# A nanobody against a Marinospirillum HAD-IA family hydrolase

The target, a HAD-IA family hydrolase from Marinospirillum sp.: MHRIQLIIFDLDGTLLDTAPEVTLAANDALEEAGLRAISLEQTRQWVGRGAENFLEKALEFSAGQKKVVFAELLARFYYFYEKYSGTRSYLYPSAKEVVQYFHQQGKRLAVLTNKFKAGADKTLQAHGLYDYFDEVLGGDSFADKKPNPVGVHYLLDKYRVAPDEVLFLGDSSHDVQTAHQAGVKVWVFPHGYNHGEPLAASNPDRILTGFDELLQRL

The starting binder, a 120-residue nanobody: QVQLVETGGGLVQAGGSLRLSCAASGNTSNIERMGWFRQAPGKQRELVAAIFDTGFLSYADSVKGRFTISRDNTKGSVYLQMNSLKPEDTAVYYCAAALLIGRHPTETYWGRGTQVTVSS

Folding the sequences together gives this model.
Amino acid sequence: MHRIQLIIFDLDGTLLDTAPEVTLAANDALEEAGLRAISLEQTRQWVGRGAENFLEKALEFSAGQKKVVFAELLARFYYFYEKYSGTRSYLYPSAKEVVQYFHQQGKRLAVLTNKFKAGADKTLQAHGLYDYFDEVLGGDSFADKKPNPVGVHYLLDKYRVAPDEVLFLGDSSHDVQTAHQAGVKVWVFPHGYNHGEPLAASNPDRILTGFDELLQRL
Amino acid sequence: QVQLVETGGGLVQAGGSLRLSCAASGNTSNIERMGWFRQAPGKQRELVAAIFDTGFLSYADSVKGRFTISRDNTKGSVYLQMNSLKPEDTAVYYCAAALLIGRHPTETYWGRGTQVTVSS
Repeated sequence: MHRIQLIIFDLDGTLLDTAPEVTLAANDALEEAGLRAISLEQTRQWVGRGAENFLEKALEFSAGQKKVVFAELLARFYYFYEKYSGTRSYLYPSAKEVVQYFHQQGKRLAVLTNKFKAGADKTLQAHGLYDYFDEVLGGDSFADKKPNPVGVHYLLDKYRVAPDEVLFLGDSSHDVQTAHQAGVKVWVFPHGYNHGEPLAASNPDRILTGFDELLQRL
Repeated sequence: QVQLVETGGGLVQAGGSLRLSCAASGNTSNIERMGWFRQAPGKQRELVAAIFDTGFLSYADSVKGRFTISRDNTKGSVYLQMNSLKPEDTAVYYCAAALLIGRHPTETYWGRGTQVTVSS
């Protein structure tokens, strides 16, 4: 920890449980299209790879005999998703305290999420986290999303930090892959969304029980 | 206020090249990044290439090795050199600029777009 100068956080499933508001947004878009609703548990299985990927899975499940223009459904989903961002989400225990601690220690803090930036900003603002972060990077900030390491490479360049000075905190195999490709340390939490797959199989540097354990290690 | 004007689009044969230009005017001193998006009929607008105020460059995987983004700091212009064009590159290309207001970008400005059509 003493060498760490930059902490990168995933958002959905790491800092905040956002599946309830994603479910609301998806169901409003699906209902407008005359399609059946999805469940919260289905949302938890499908989130993490960006809005297009999520909505493709939701449509595959919800499609009856109806034909839907995917681009139109996606535009409606983005509308509702931004509308509901920050309204039905919950901080994981001690998440804010950890963010505050690193901020007080003078560390650079960034969010790197596959969620679109406007929604990420709004969600962080709603939970009083936004002003702690030097940078918030969404799924639309670069041409490619996680597990592509471009977001991490950008932060390394911007803040002139070496890879061994970075800690990535996430909740999924995509976070581990992103960190591995960028050559940075990655610790993961089991409380988030990993598509029903065991986190240990992705070979993270550490699996924490939660943010309380992280505080104990500081 | 930032105004963005794209030029250089047109019709080209597959395998050919085009160079797009984006002229930025107005209050340009706080532009954090400029980039090129494209939108084909029936598809979502996608980011193609971006250049950041730090000099960092980013490209979509579909255009790496074929497209090059650059900036003329003297003119404040951003360019997209498009080589080895394919019919699937056919789209309206939009220049975009994100302004840094405070710690994080809060506004994105868009040009009106320029059509690129690649015939087989």

Each chain is numbered sequentially, without an antibody numbering scheme. All structures and outcomes here were computed rather than measured.

The site ran from target Y130 through the strand residues E135 and V136, along a loop bearing F142, A143 and D144, to a helix presenting V150, H153, Y154 and D157. The nanobody's CDR2 covered F142 and the helix, while CDR3 reached the stretch from Y130 to V136. From its framework, L47 lay against target F142 and A143, and Q44 against L74. Each trial modified the current lead, the best design up to that point, and was judged against it.

## The CDR2 aromatics and H104

Trial 1 made the replacements E32Y+F56T. Binder E32, in CDR1, sat near the like-charged target E135, and F56, in CDR2, packed against V150, H153, Y154 and D157. The modelled interaction became much weaker, with no reliable binding position. Threonine probably covered too little of the helix, although the two effects could not be separated.

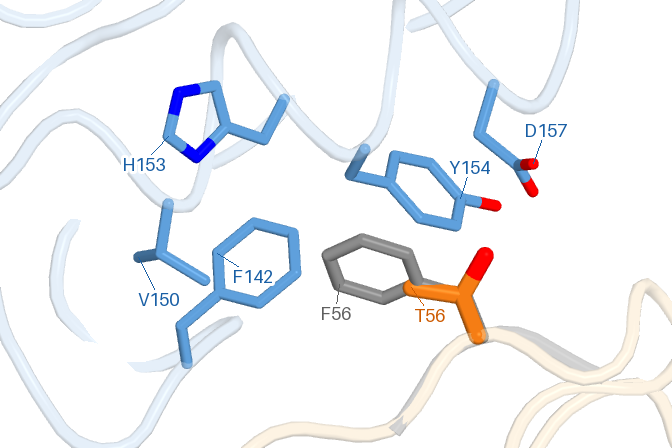
F56T, overlaid on the earlier pose near target V150, H153, Y154 and D157, with the old side chain gray, the new one orange and target residues blue. Throughout, dashed lines are the polar contacts of just the one model drawn; some don't hold up in repeat predictions, and the text doesn't count them.

Trial 2 tested F52N+H104N. Binder F52 rested on target F142 and Y154. H104, in CDR3, packed against Y130, D134, E135 and V136, and hydrogen-bonded to Y130 and the backbone of F133. The pair was predicted to be very harmful, and the nanobody's placement became uncertain. Asparagine can form hydrogen bonds but lacks a ring's broad surface, a loss that could have mattered at either position.

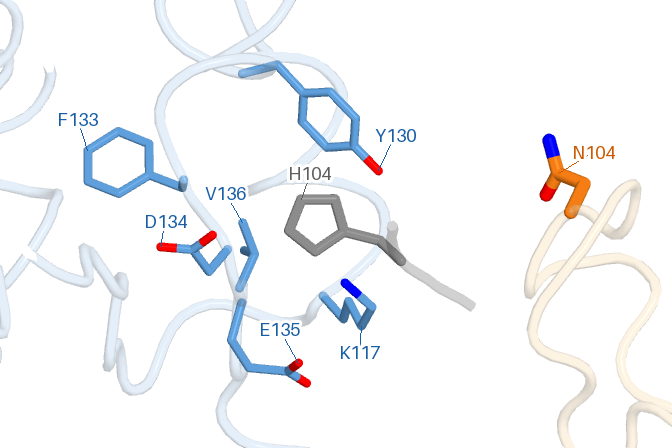
H104N, overlaid on the earlier pose beside target Y130, F133, D134, E135 and V136.

Trial 3 combined F56W+S58G in CDR2. Binder F56 lay on the target helix, while S58 only grazed F142, A143 and V150. The modelled interaction weakened sharply, leaving no dependable arrangement to inspect. Tryptophan may have been too bulky, or glycine may have loosened the binder's backbone.

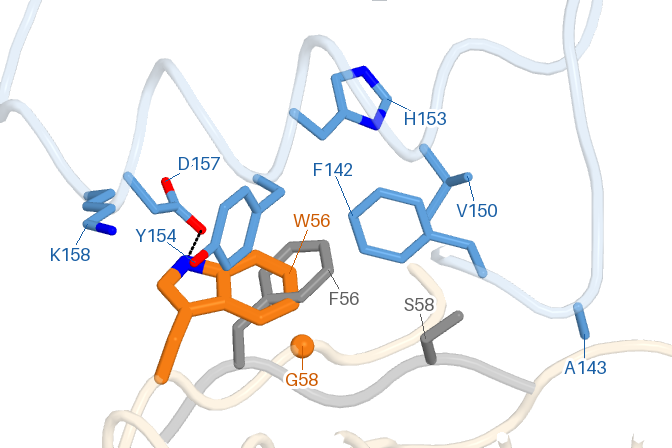
F56W+S58G with target F142, A143, V150, H153 and Y154.

Trial 4, F56L+H104Y, replaced the ring on the target helix and the ring beside target Y130. The prediction was strongly unfavorable, and no convincing complex formed. Leucine is hydrophobic but not flat, and tyrosine cannot reproduce the hydrogen-bonding geometry of histidine. Either mismatch could have been responsible.

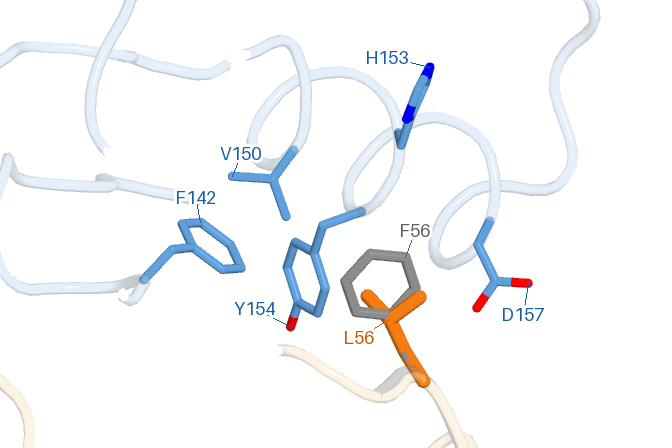
F56L, overlaid on the earlier pose near target V150, H153, Y154 and D157.

Trial 5 introduced S58V+H104L, exchanging the serine near target A143 and the histidine bonded to Y130 and F133. These replacements were also predicted to be very harmful, and the model settled on no clear placement. Both put nonpolar side chains where polar ones had been, which may have left hydrogen-bonding groups without partners. The starting design remained the current lead.

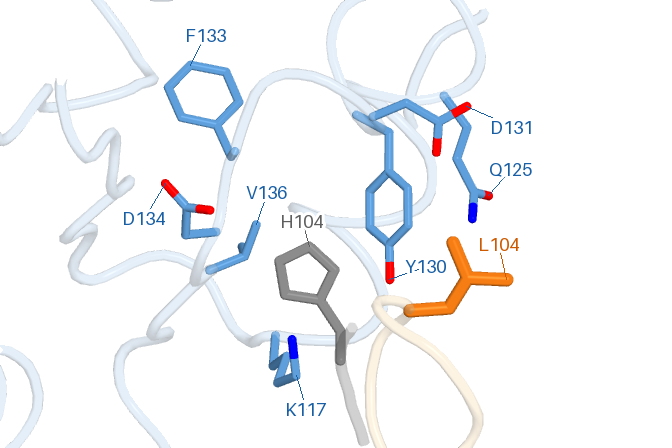
H104L, overlaid on the earlier pose among target Y130, F133, D134 and V136.

## The rim at T54 and P105

Trial 6 made the single replacement T54S. This CDR2 threonine lightly brushed target Y154, D157 and K158. The modelled interaction got weaker, and the binding position was no longer well defined. Such light contacts did not explain the loss, though threonine's extra methyl group may have helped shape the loop.

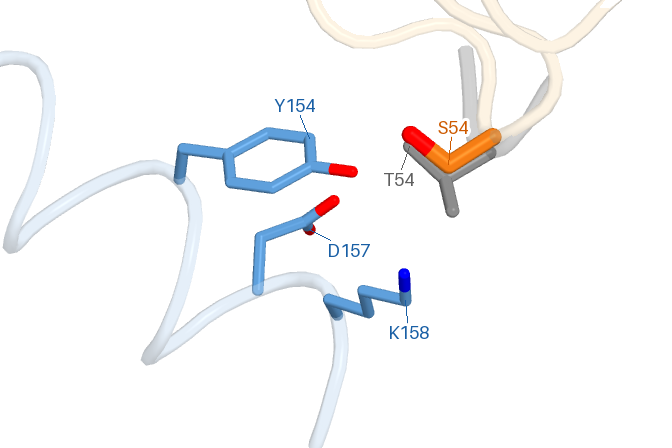
T54S beside target Y154, D157 and K158.

Trial 7 tested P105R in CDR3, where the proline made only glancing contact with target K117. The replacement was predicted to be helpful and was carried forward in the current lead. Arginine reached toward target D121, Q125 and Y130, touching them lightly, while binder Q44 lost its packing on L74. A long, positive side chain plausibly suited this polar patch with its acidic D121. No salt bridge appeared, however, and removing proline's backbone constraint may also have contributed.

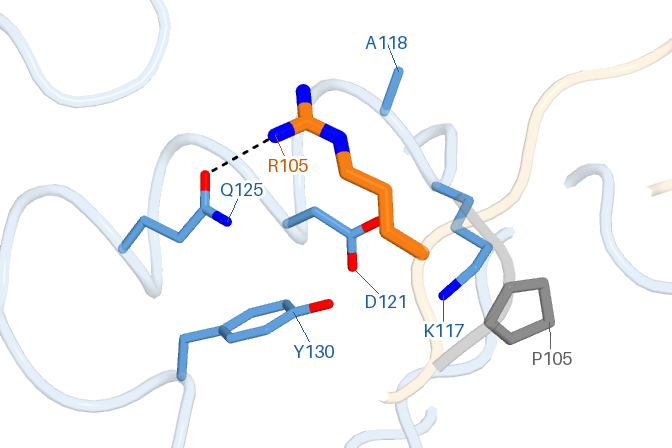
P105R with target K117, D121, Q125 and Y130.

## CDR2 and the base of CDR3

Trial 8 examined S58G alone, removing the side chain that skimmed target F142, A143 and V150. The modelled interaction grew much weaker, and the nanobody could not be placed reliably. Glycine thus needed no accompanying tryptophan, as in trial 3, to produce a large predicted loss. Because serine touched so little, added backbone flexibility was a plausible cause.

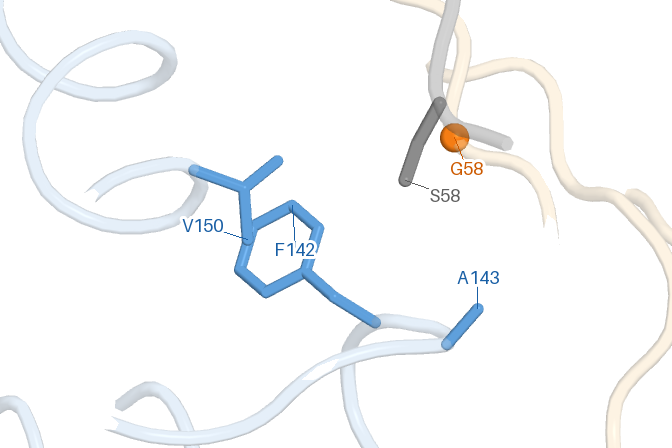
S58G next to target F142, A143 and V150.

Trial 9, F56V, again addressed the ring spanning target V150, H153, Y154 and D157. Valine was predicted to be very harmful and gave no trustworthy complex. Hydrophobicity alone apparently did not suffice, since a short, branched side chain could hardly span the same surface.

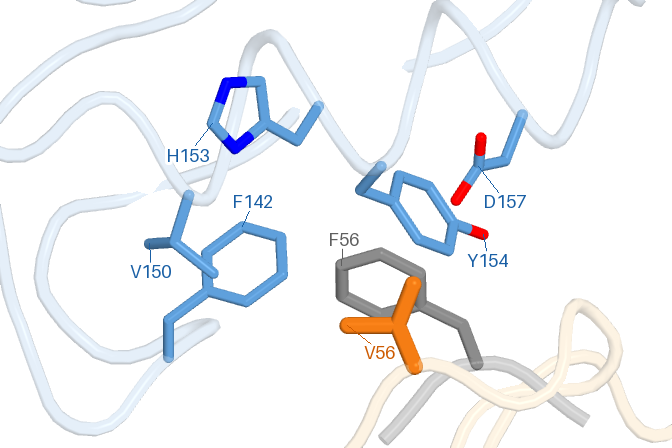
F56V facing target V150, H153, Y154 and D157.

Trial 10 made T108Q, at a CDR3 position with no persistent target contact. The replacement was predicted to be harmless, leaving the modelled interaction essentially unchanged. Glutamine found no lasting partner either, as expected of a position outside the interface. The current lead kept T108.

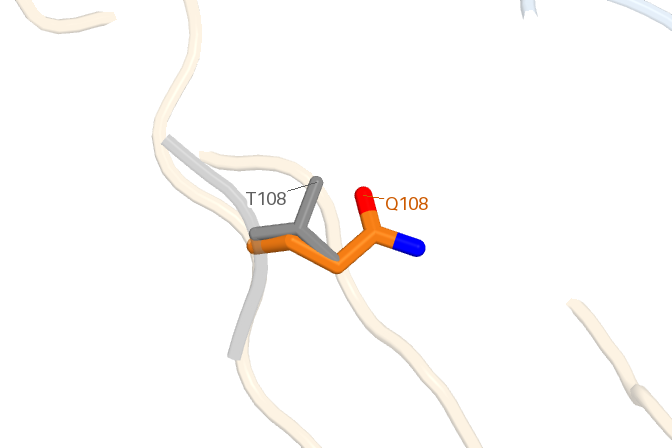
T108Q, with no target residue near enough to be drawn.

## Positions 56 and 58 and the flanking loops

Trial 11 paired N30S+S58D. Binder N30, in CDR1, had no stable contact with the target, and S58 sat at the edge of F142, A143 and V150. The modelled interaction became much stronger, and both replacements joined P105R in the current lead. S30 still made no steady contact, but D58 packed on target F142 and hydrogen-bonded to the backbone of A143. A carboxylate is a good acceptor for a backbone NH, which suggested that D58 anchored this loop. Neither replacement was tested alone, so the gain belonged to the pair.

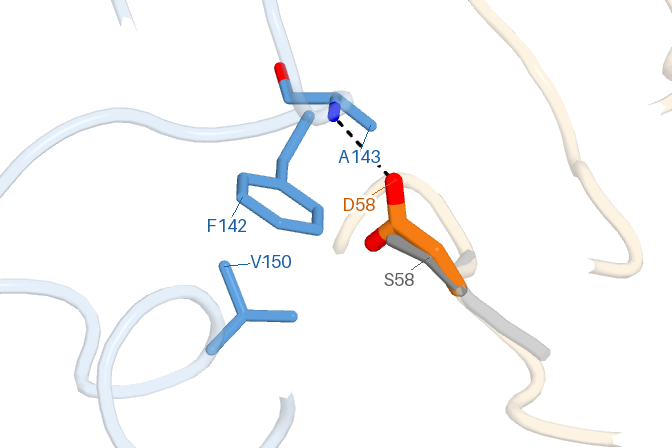
S58D with target F142, A143 and V150.

Trial 12 tested F56M+R103G. Binder F56 still covered the helix, while R103, in CDR3, formed a salt bridge with target D134 and a hydrogen bond to the backbone of D131. The combination was predicted to be very harmful.

M56 packed on target F142, V150 and Y154 but no longer on H153 or D157, and G103 had no lasting contact. Binder D58 lost its packing on F142, D61 its backbone hydrogen bond with D144, and R105 a hydrogen bond it had by then formed with Q125. In exchange, binder E32 and D53 formed salt bridges with target K158, and D53 hydrogen-bonded to Y154. The nanobody seemed to have shifted, gaining polar contacts that did not make up for those lost. The blame could not be divided between the replacements.

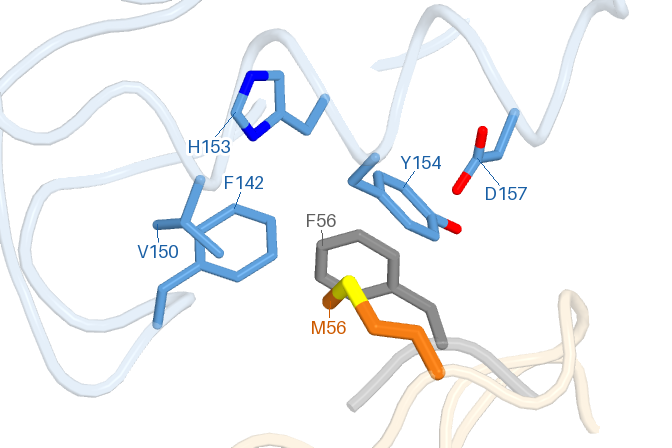
F56M among target F142, V150, H153, Y154 and D157.

Trial 13 made D58T, replacing the aspartate that packed on target F142 and bonded to the A143 backbone. A much weaker interaction was predicted, with no well-defined complex. Threonine's neutral, branched side chain probably could not meet that backbone as the carboxylate had, supporting a role for D58 in the current lead.

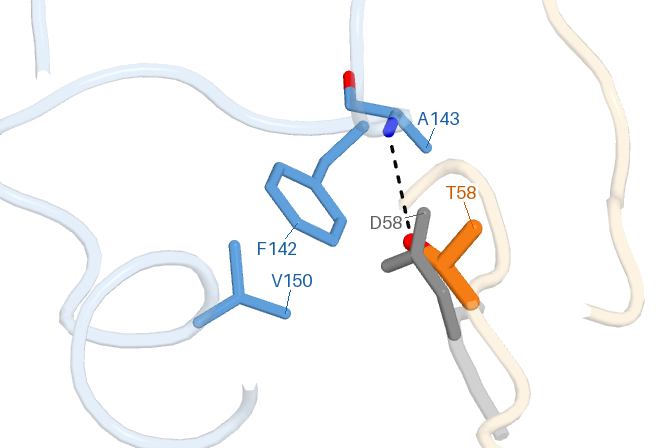
D58T beside target F142, A143 and V150.

Trial 14, F56Y, added a hydroxyl to the ring lying on target V150, H153, Y154 and D157. The modelled interaction got much weaker. Yet tyrosine packed on the same residues, and binder R105 gained a backbone hydrogen bond with target Y130. These contacts did not explain the result, although burying an unpaired hydroxyl was one possible cost.

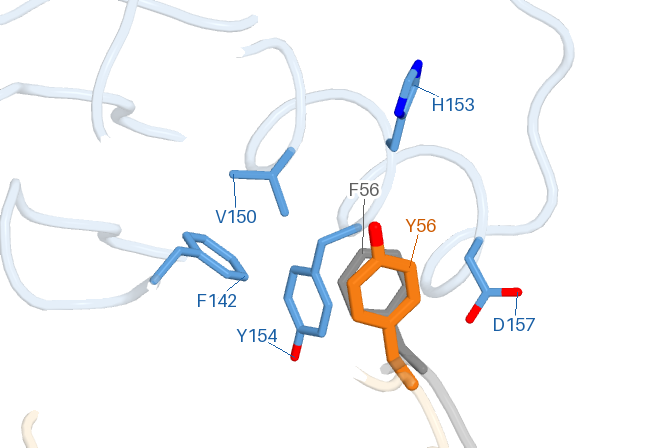
F56Y against target V150, H153, Y154 and D157.

Trial 15 tested F56L by itself at the same helix contact. Leucine was predicted to be very harmful and left the binding position unresolved, this time with H104 intact. Taken with the other variants, this suggested that the patch suited phenylalanine's particular size, flatness and nonpolar edge.

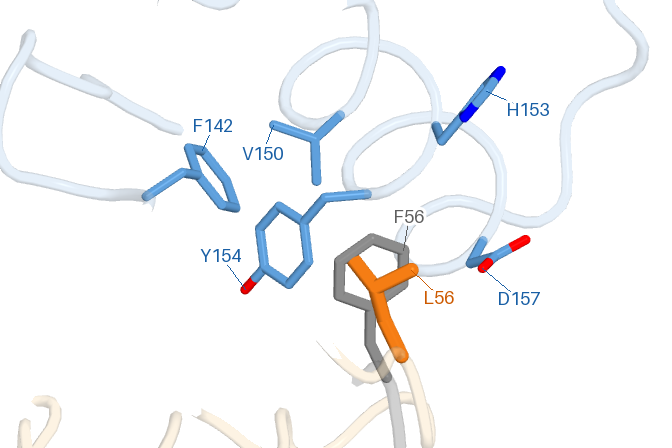
F56L near target V150, H153, Y154 and D157.

## What the target wants from a binder

The best design came from trial 11 and carried N30S+S58D+P105R: QVQLVETGGGLVQAGGSLRLSCAASGNTSSIERMGWFRQAPGKQRELVAAIFDTGFLDYADSVKGRFTISRDNTKGSVYLQMNSLKPEDTAVYYCAAALLIGRHRTETYWGRGTQVTVSS

Its modelled interaction was much stronger than that of the starting design, and its interface was predicted with confidence.

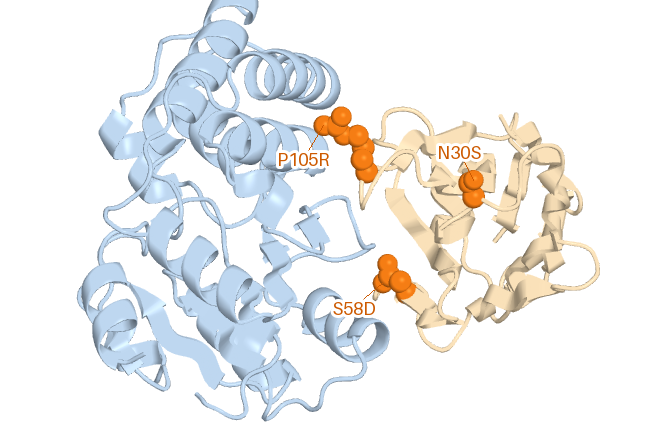
The final complex, with the target pale blue, the binder pale orange and the side chains that differ from the start as orange spheres.

The predictions favored phenylalanine at binder position 56, lying across target V150, H153, Y154 and D157. Beside it, binder L47, F52 and D58 gathered around target F142. Position 58 did best as aspartate, bonded to the A143 backbone, in a design that also carried S30.

In CDR3, the favored design placed arginines on either side of a histidine. R103 paired with target D134, H104 packed along Y130 and D134 to V136 while bonding to the F133 backbone, and R105 bonded to Q125. F52, R103 and H104 were only replaced alongside other residues, so their individual importance remained an inference.

The predictions argued against valine, leucine and even tyrosine at position 56, glycine or threonine at 58, and serine at 54. Overall, they favored keeping the aromatic core intact and adding polar contacts at its edges.